A lone lysine sits in a short loop between two strands of this target, a lipoyl-binding domain-containing protein from Sphingomonadaceae. The binder is an antibody Fv with a heavy chain (HC) and a light chain (LC), each numbered sequentially. All structures and binding outcomes here are computed, not measured.

Target: MSSTEIRVPDGIADEETEIVVANWLVDEGDHVDADDVVCELMVTKVTFEVPAPASGVLQQRASVEDIVAVGDLLGVIVAE

Starting design: VH: EVQLVESGGGLVKPGGSLKLSCTASGFTFSDDFMSWVRQTPEKRLEWVAFILIKGLKQYYPDTVKGRFTISRDNAENTLYLQMSSLKSEDTAIYYCARDKHSYFDYWGLGTTLTVSS VL: DIQMTQSPSSLSASLGGRVTITCKASQDINNQLAWYQHKPGKGPRLLIHYTSRLQPGIPSRFSGSGSGRDYSFSISNLEPEDVATYYCLQNHDGYSFGAGTKLELK

Folding the sequences together gives this model.
Amino acid sequence: MSSTEIRVPDGIADEETEIVVANWLVDEGDHVDADDVVCELMVTKVTFEVPAPASGVLQQRASVEDIVAVGDLLGVIVAE
Amino acid sequence: EVQLVESGGGLVKPGGSLKLSCTASGFTFSDDFMSWVRQTPEKRLEWVAFILIKGLKQYYPDTVKGRFTISRDNAENTLYLQMSSLKSEDTAIYYCARDKHSYFDYWGLGTTLTVSS
Amino acid sequence: DIQMTQSPSSLSASLGGRVTITCKASQDINNQLAWYQHKPGKGPRLLIHYTSRLQPGIPSRFSGSGSGRDYSFSISNLEPEDVATYYCLQNHDGYSFGAGTKLELK
Repeated sequence: MSSTEIRVPDGIADEETEIVVANWLVDEGDHVDADDVVCELMVTKVTFEVPAPASGVLQQRASVEDIVAVGDLLGVIVAE
Repeated sequence: EVQLVESGGGLVKPGGSLKLSCTASGFTFSDDFMSWVRQTPEKRLEWVAFILIKGLKQYYPDTVKGRFTISRDNAENTLYLQMSSLKSEDTAIYYCARDKHSYFDYWGLGTTLTVSS
Repeated sequence: DIQMTQSPSSLSASLGGRVTITCKASQDINNQLAWYQHKPGKGPRLLIHYTSRLQPGIPSRFSGSGSGRDYSFSISNLEPEDVATYYCLQNHDGYSFGAGTKLELK
């Protein structure tokens, strides 16, 4: 079984700016296709959509309203 | 059917305080972001507060930051706006709005706040 | 802060006609623009989000287009119920509304 990590994208905030997990658009354990938007991050008042990097089953690792940093693990997609 | 019902508006003197409420029905309140948006007497629309689904993070424009506090009670399906240090420019119709992250898809009918000497 | 310049401030048109309202943003807003209809005594009604996506239940005679800083909203086959004030909203950085366009029938 291969898995692909979903991490907070580089370049969406400077080091001083808080990033918050605003929402998960896909439930734990559900299937996603590559490029489906799975998560939304809030930087100040701007939202960034996080697409699935691969197709598979989503495992959420960050929770809604968690404060996160660039490179932090948001979730994992497990190949079916 | 989605319904949002605001209440608590009234007449307040400058420097005063008032708390608005919004009761939600017809959807799972705890799954959605919420906002307060106001319409001034000049008919301009201004966003004034935004809250995430658990209510732990809130966002405000500079015009109200430090004076207004948005909060939610997900068990009671109710959104609040606590306003303090009120100014005449806060006079407006205040709308409760369901926030779909990029736009407000349902709004209430509004409740009127008048700030006047 | 992103400023939205909405034009015209008011307009008058005939039944069955077509009108166009524009909003220009002070910077690129990456199609993150919505259009609202507002009638007195009611809450605003979402018509279009993400530039051109009609909300369920909104007639196809309403349309939106644009990109970058420049966005347009049109109503064709005008009906009496279209008398209202219309607003654009950007959501690229915070929320900013246009000043509104009051539509009346001749």

That lysine is Lys45, flanked by Thr44 and Val46. Elsewhere on the target, HC CDR-H2 lies across Val20, Ala22, Met42 and the loop around Glu65. Each variant is compared with the parent, the best design so far.

## Variant 1: LC D93G

LC Asp93, in CDR-L3, rests against the target's Val46. With glycine there, the design is predicted to bind worse. No reliable pose emerges, but lost packing or a floppier loop could be responsible.

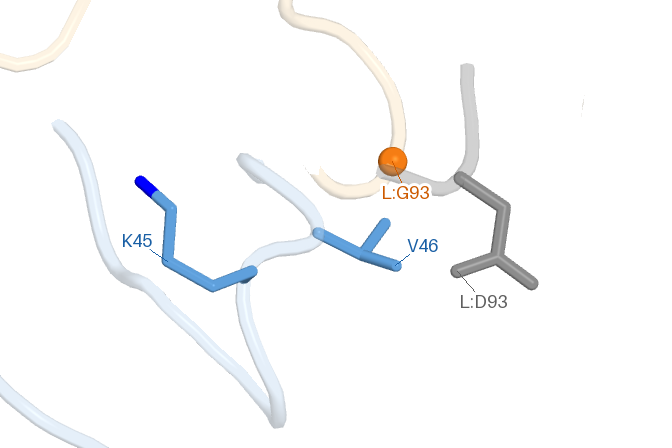
LC D93G near target Lys45 and Val46, with the old side chain gray, the new one orange and the target's residues blue. In every panel, a dashed line is a polar contact in that particular model; only those that persist from model to model count as bonds in the text.

## Variant 2: HC Y59S, LC D93W

HC Tyr59 packs against target Met42 and Thr44, and LC Asp93 against Val46. Replacing both gives a predicted loss. The pose is uncertain; serine may be too small, or tryptophan too bulky.

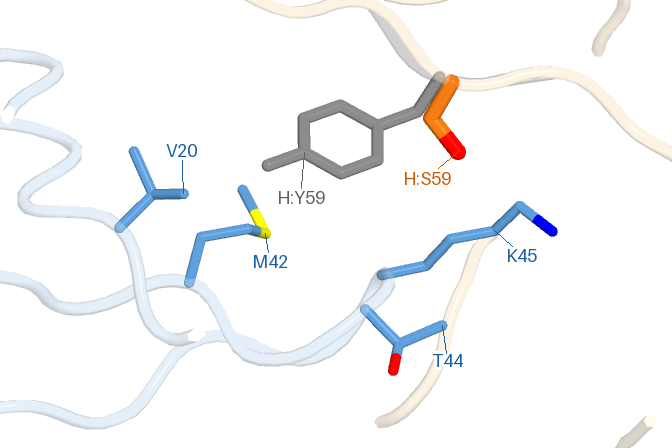
HC Y59S overlaid on the parent's pose, near target Met42 and Thr44.

## Variant 3: HC Y59S, LC G94S

The same HC mutation now accompanies a change at LC Gly94, which grazes target Lys45. Predicted affinity is lower. Again there is no dependable pose. Losing the tyrosine ring is a shared suspect, though never tested alone.

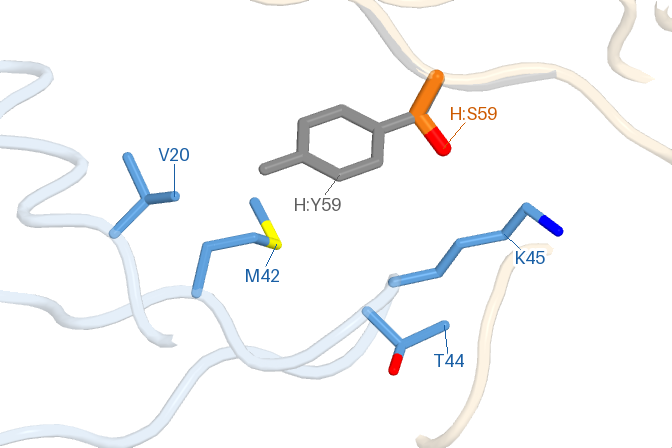
HC Y59S on the parent's pose, beside target Met42, Thr44 and Lys45.

## Variant 4: HC H101G, LC G94W

HC His101, in CDR-H3, packs against and hydrogen-bonds to target Thr47, while LC Gly94 only brushes Lys45. The pair is predicted to boost binding and becomes the parent.

The pose shifts: Gly101 hydrogen-bonds to Lys45 through its backbone, and Trp94 covers Thr44 and Lys45. Trimming one side and filling the other may seat the lysine loop better, but neither mutation can be credited separately.

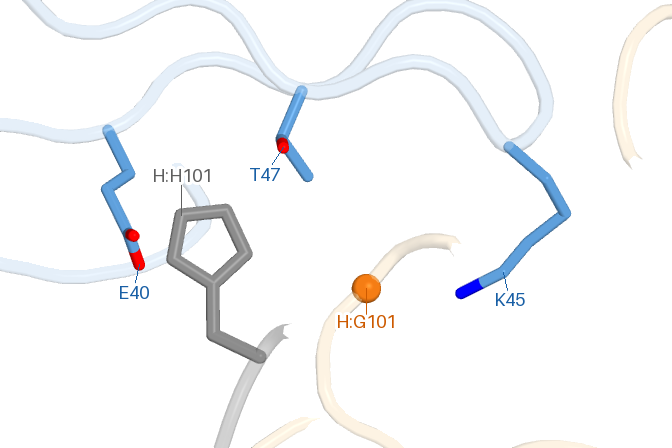
HC H101G near target Glu40, Lys45 and Thr47.

## Variant 5: HC S102Y, LC N91E

HC Ser102 and LC Asn91 both hydrogen-bond to the backbone of target Lys45. Mutating them together brings a large predicted loss, with no trustworthy pose. Tyrosine may crowd the loop, and glutamate cannot donate a hydrogen bond as asparagine can.

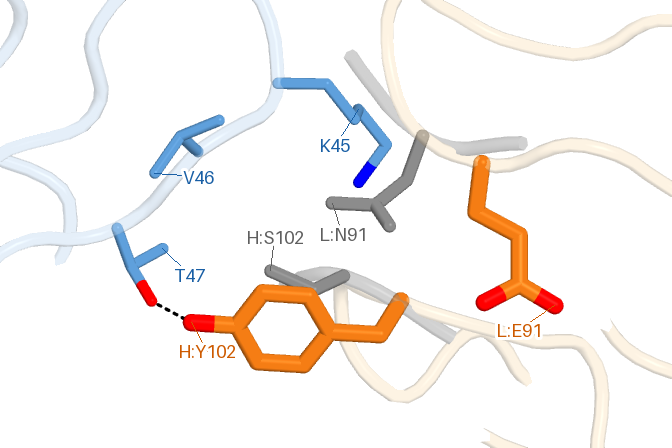
HC S102Y and LC N91E around target Lys45, Val46 and Thr47.

## Variant 6: HC F33L, LC Q32R

HC Phe33 in CDR-H1 touches target Ala22, and LC Gln32 in CDR-L1 touches Val46. This variant is predicted to bind far worse. Its pose is unresolved, so the missing ring and the added charge near Lys45 both remain possible causes.

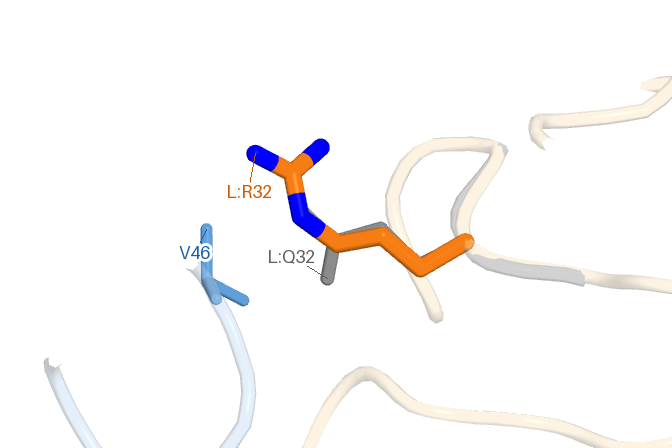
LC Q32R overlaid on the parent's pose, beside target Val46.

## Variant 7: LC N91S

Here LC Asn91, bonded to the target's Lys45 backbone, changes alone. The mutation is predicted to diminish binding. Serine hardly reaches the loop, and hydrogen bonds from HC Ser102 and LC His92 vanish too, suggesting that asparagine steadies a small network.

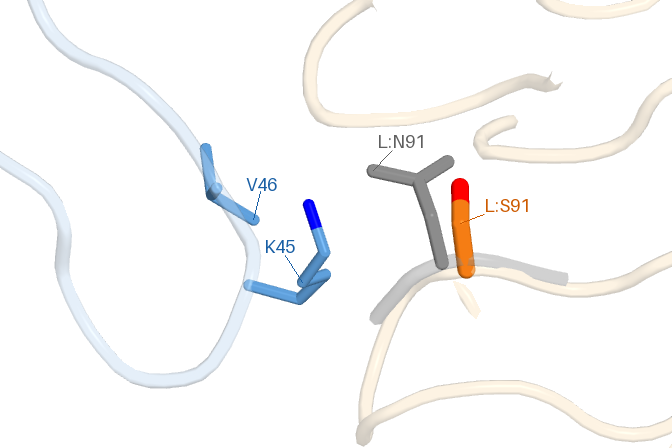
LC N91S beside target Lys45 and Val46.

## Variant 8: HC K54L

HC Lys54, in CDR-H2, leans on target Val64 and makes a backbone hydrogen bond to Glu65. Leucine yields a predicted gain and is carried forward.

It keeps both contacts and adds packing against Glu65. The lysine had no salt bridge to lose, so a compact nonpolar side chain probably suits this spot better.

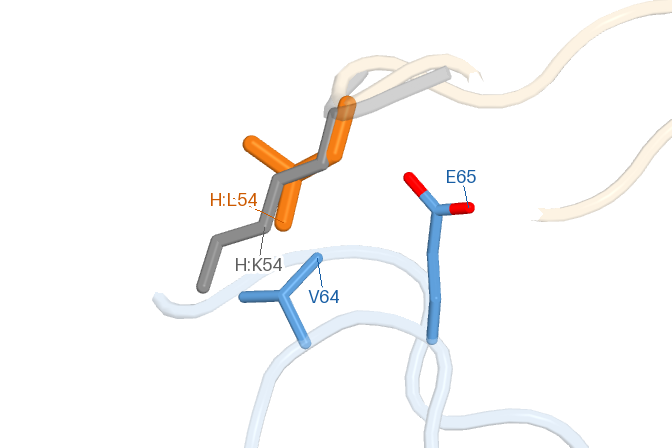
HC K54L against target Val64 and Glu65.

## Variant 9: LC N91W, LC D93L

LC Asn91 holds the target's Lys45 backbone, while LC Asp93 now only skims Thr44. Predicted affinity is lower with the two hydrophobic replacements. Trp91 finds no stable contact and Leu93 remains marginal. The same hydrogen bonds disappear as with N91S, pointing toward position 91.

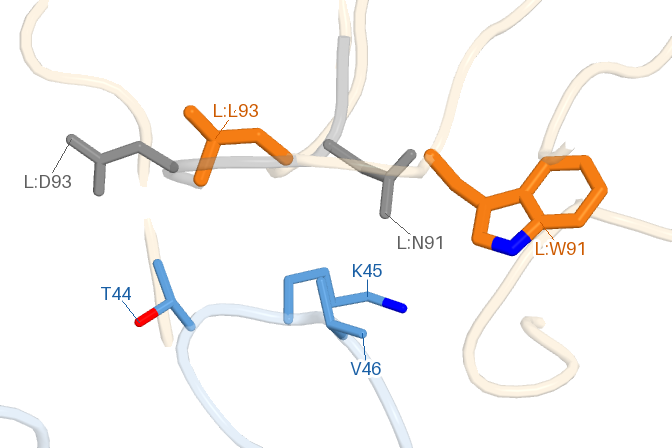
LC N91W and D93L near target Thr44, Lys45 and Val46.

## Variant 10: LC Q32E

LC Gln32 packs against target Val46. Its similarly shaped acid is predicted to bind worse. Glu32 scarcely meets the valine, and hydrogen bonds to the lysine loop from HC Ser102, LC Asn91 and LC His92 are lost. A charge may be poorly tolerated against this nonpolar side chain.

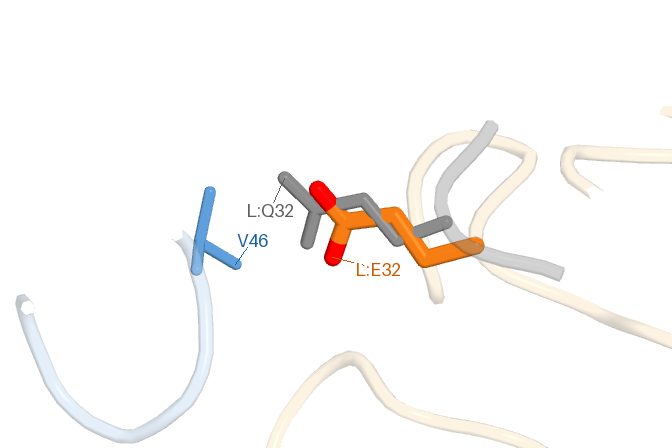
LC Q32E beside target Val46.

## Variant 11: HC L54D, HC Y59H

HC Leu54 covers target Val64 and Glu65, and HC Tyr59 now lightly touches Glu18 and Val20. The result is a steep predicted loss, without a reliable pose. Aspartate beside Glu65 plausibly causes repulsion, although the histidine may contribute.

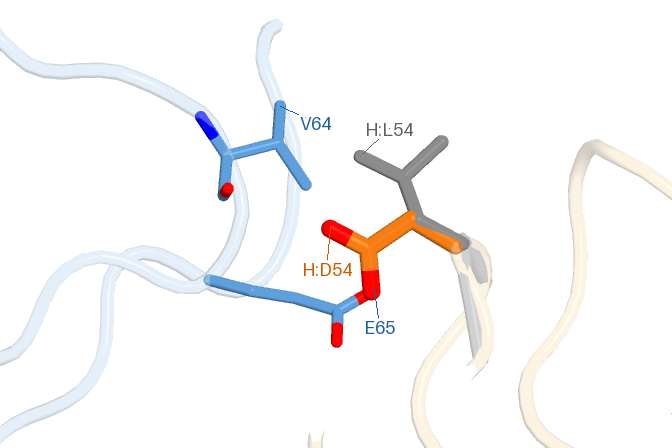
HC L54D overlaid on the parent's pose, near target Val64 and Glu65.

## Variant 12: HC L52V, HC G101Y

HC Leu52 packs against target Met42 and Glu65, and the HC Gly101 backbone bonds to Lys45. Predicted affinity is much lower after this double change. No convincing pose is found; valine could fall short, or tyrosine could obstruct the lysine loop.

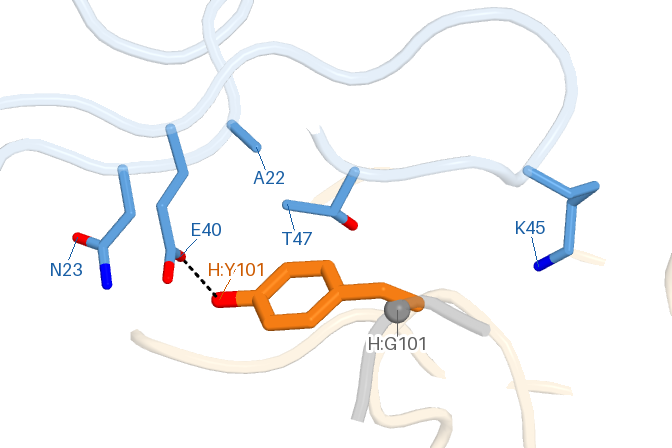
HC G101Y near target Glu40, Lys45 and Thr47.

## Variant 13: HC L52N

This time HC Leu52, lying against target Met42 and Glu65, is the only change. Asparagine is predicted to diminish binding sharply. The pose is uncertain, but the two residues are similar in size, so putting a polar amide on a greasy patch is the likely problem.

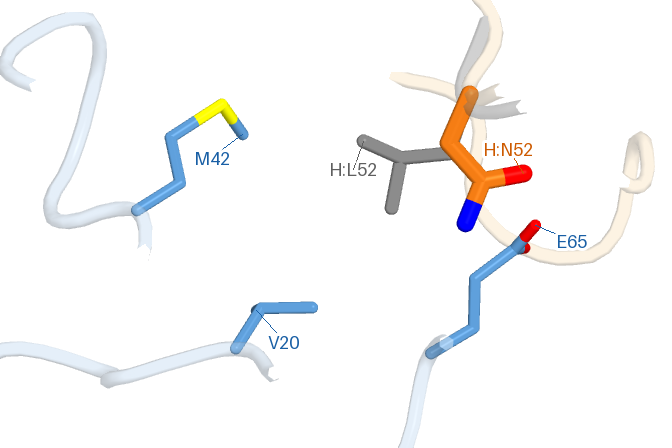
HC L52N on the parent's pose, near target Val20, Met42 and Glu65.

## Variant 14: HC F33Y, HC K57F, LC Y95V

HC Phe33 touches target Ala22. HC Lys57 packs against Glu65 and Ile67, with a backbone bond to Glu65, and LC Tyr95 lies against Lys45. The trio is predicted to bind far better and becomes the parent.

Tyr33 adds Met42 packing and a hydrogen bond to Glu40. Phe57 keeps the lysine's contacts and reaches Val20, while Val95 still meets Lys45. The new hydroxyl and broader hydrophobic cover may both help, though their shares are unknown.

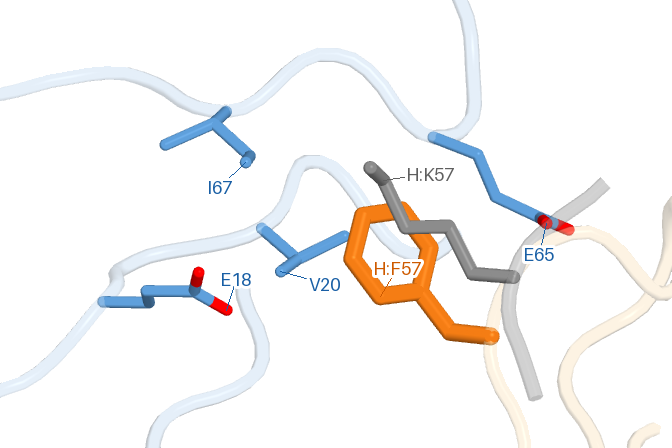
HC K57F among target Val20, Glu65 and Ile67.

## Variant 15: HC Y33M

HC Tyr33 spans target Ala22 and Met42 and bonds to Glu40. Methionine brings a predicted loss. It only grazes Met42 and Thr47, and the Glu40 bond is gone, supporting a role for the tyrosine's ring, its hydroxyl or both.

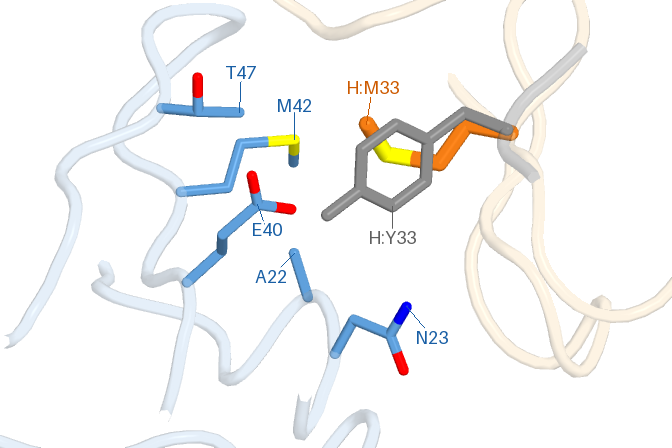
HC Y33M near target Ala22, Glu40, Met42 and Thr47.

## Variant 16: LC N31D, LC W94Q

LC Asn31 has no lasting target contact, while LC Trp94 packs against target Thr44 and Lys45. Predicted affinity is higher, and both mutations are kept.

Asp31 stays out of contact, and Gln94 merely brushes the lysine loop. HC Trp47 gains packing on Lys45, and HC Leu52 on Val20 and Ala22, but HC Gly101 and Ser102 lose hydrogen bonds. These contacts do not clearly explain the gain.

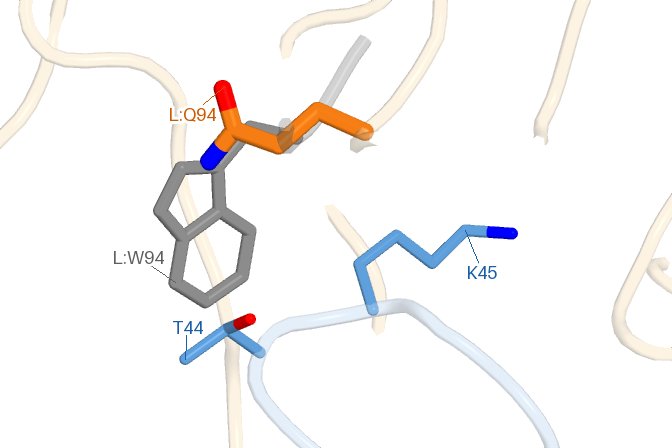
LC W94Q beside target Thr44 and Lys45.

## Variant 17: HC L52F

HC Leu52 now contacts target Val20, Ala22, Met42 and Glu65. Phenylalanine is predicted to bind worse. It reaches the same residues, but HC Ile53 loses Val64 and HC Phe57 loses Val20. Despite new contacts at the lysine loop, the larger ring may displace its neighbors.

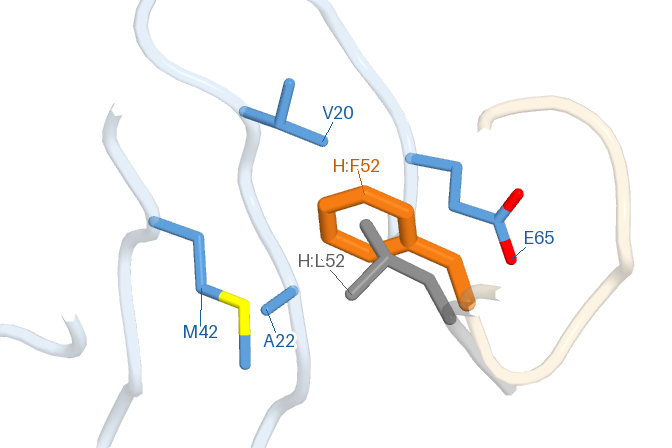
HC L52F among target Val20, Ala22, Met42 and Glu65.

## What the predictions favor

Variant 16 is the best overall, with a confidently modelled interface and a large predicted gain over the start. It carries HC F33Y, K54L, K57F and H101G, plus LC N31D, G94Q and Y95V.

Final design: VH: EVQLVESGGGLVKPGGSLKLSCTASGFTFSDDYMSWVRQTPEKRLEWVAFILILGLFQYYPDTVKGRFTISRDNAENTLYLQMSSLKSEDTAIYYCARDKGSYFDYWGLGTTLTVSS VL: DIQMTQSPSSLSASLGGRVTITCKASQDINDQLAWYQHKPGKGPRLLIHYTSRLQPGIPSRFSGSGSGRDYSFSISNLEPEDVATYYCLQNHDQVSFGAGTKLELK

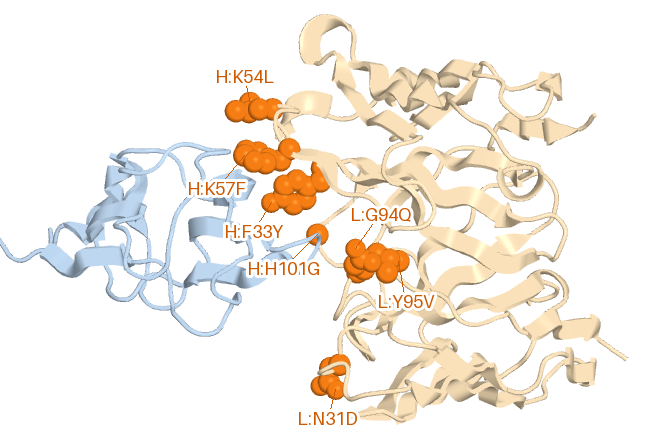
The final complex, target pale blue and binder pale orange, with side chains that differ from the start as orange spheres.

The predictions favor enclosing the target's Lys45. In the final model, LC Asn91 hydrogen-bonds to it, HC Asp99 supplies a salt bridge, and HC Trp47, HC Phe50 and LC Val95 pack around it. Small residues at HC 101 and 102 and neutral glutamine at LC 32 appear to suit this region.

Across the target's Val20, Ala22, Met42, Val64 and Ile67, they favor fitted hydrophobic side chains: leucine at HC 52 and 54 and, less certainly, phenylalanine at HC 57. Tyrosine at HC 33 combines packing with a bond to Glu40. Glu65 is held by CDR-H2 backbone hydrogen bonds and packing, with no positive partner apparently needed.

The changes to avoid are a polar or oversized residue at HC 52, replacing LC Asn91 or HC Tyr33, a charge at LC 32 and, probably, an acid beside the target's Glu65.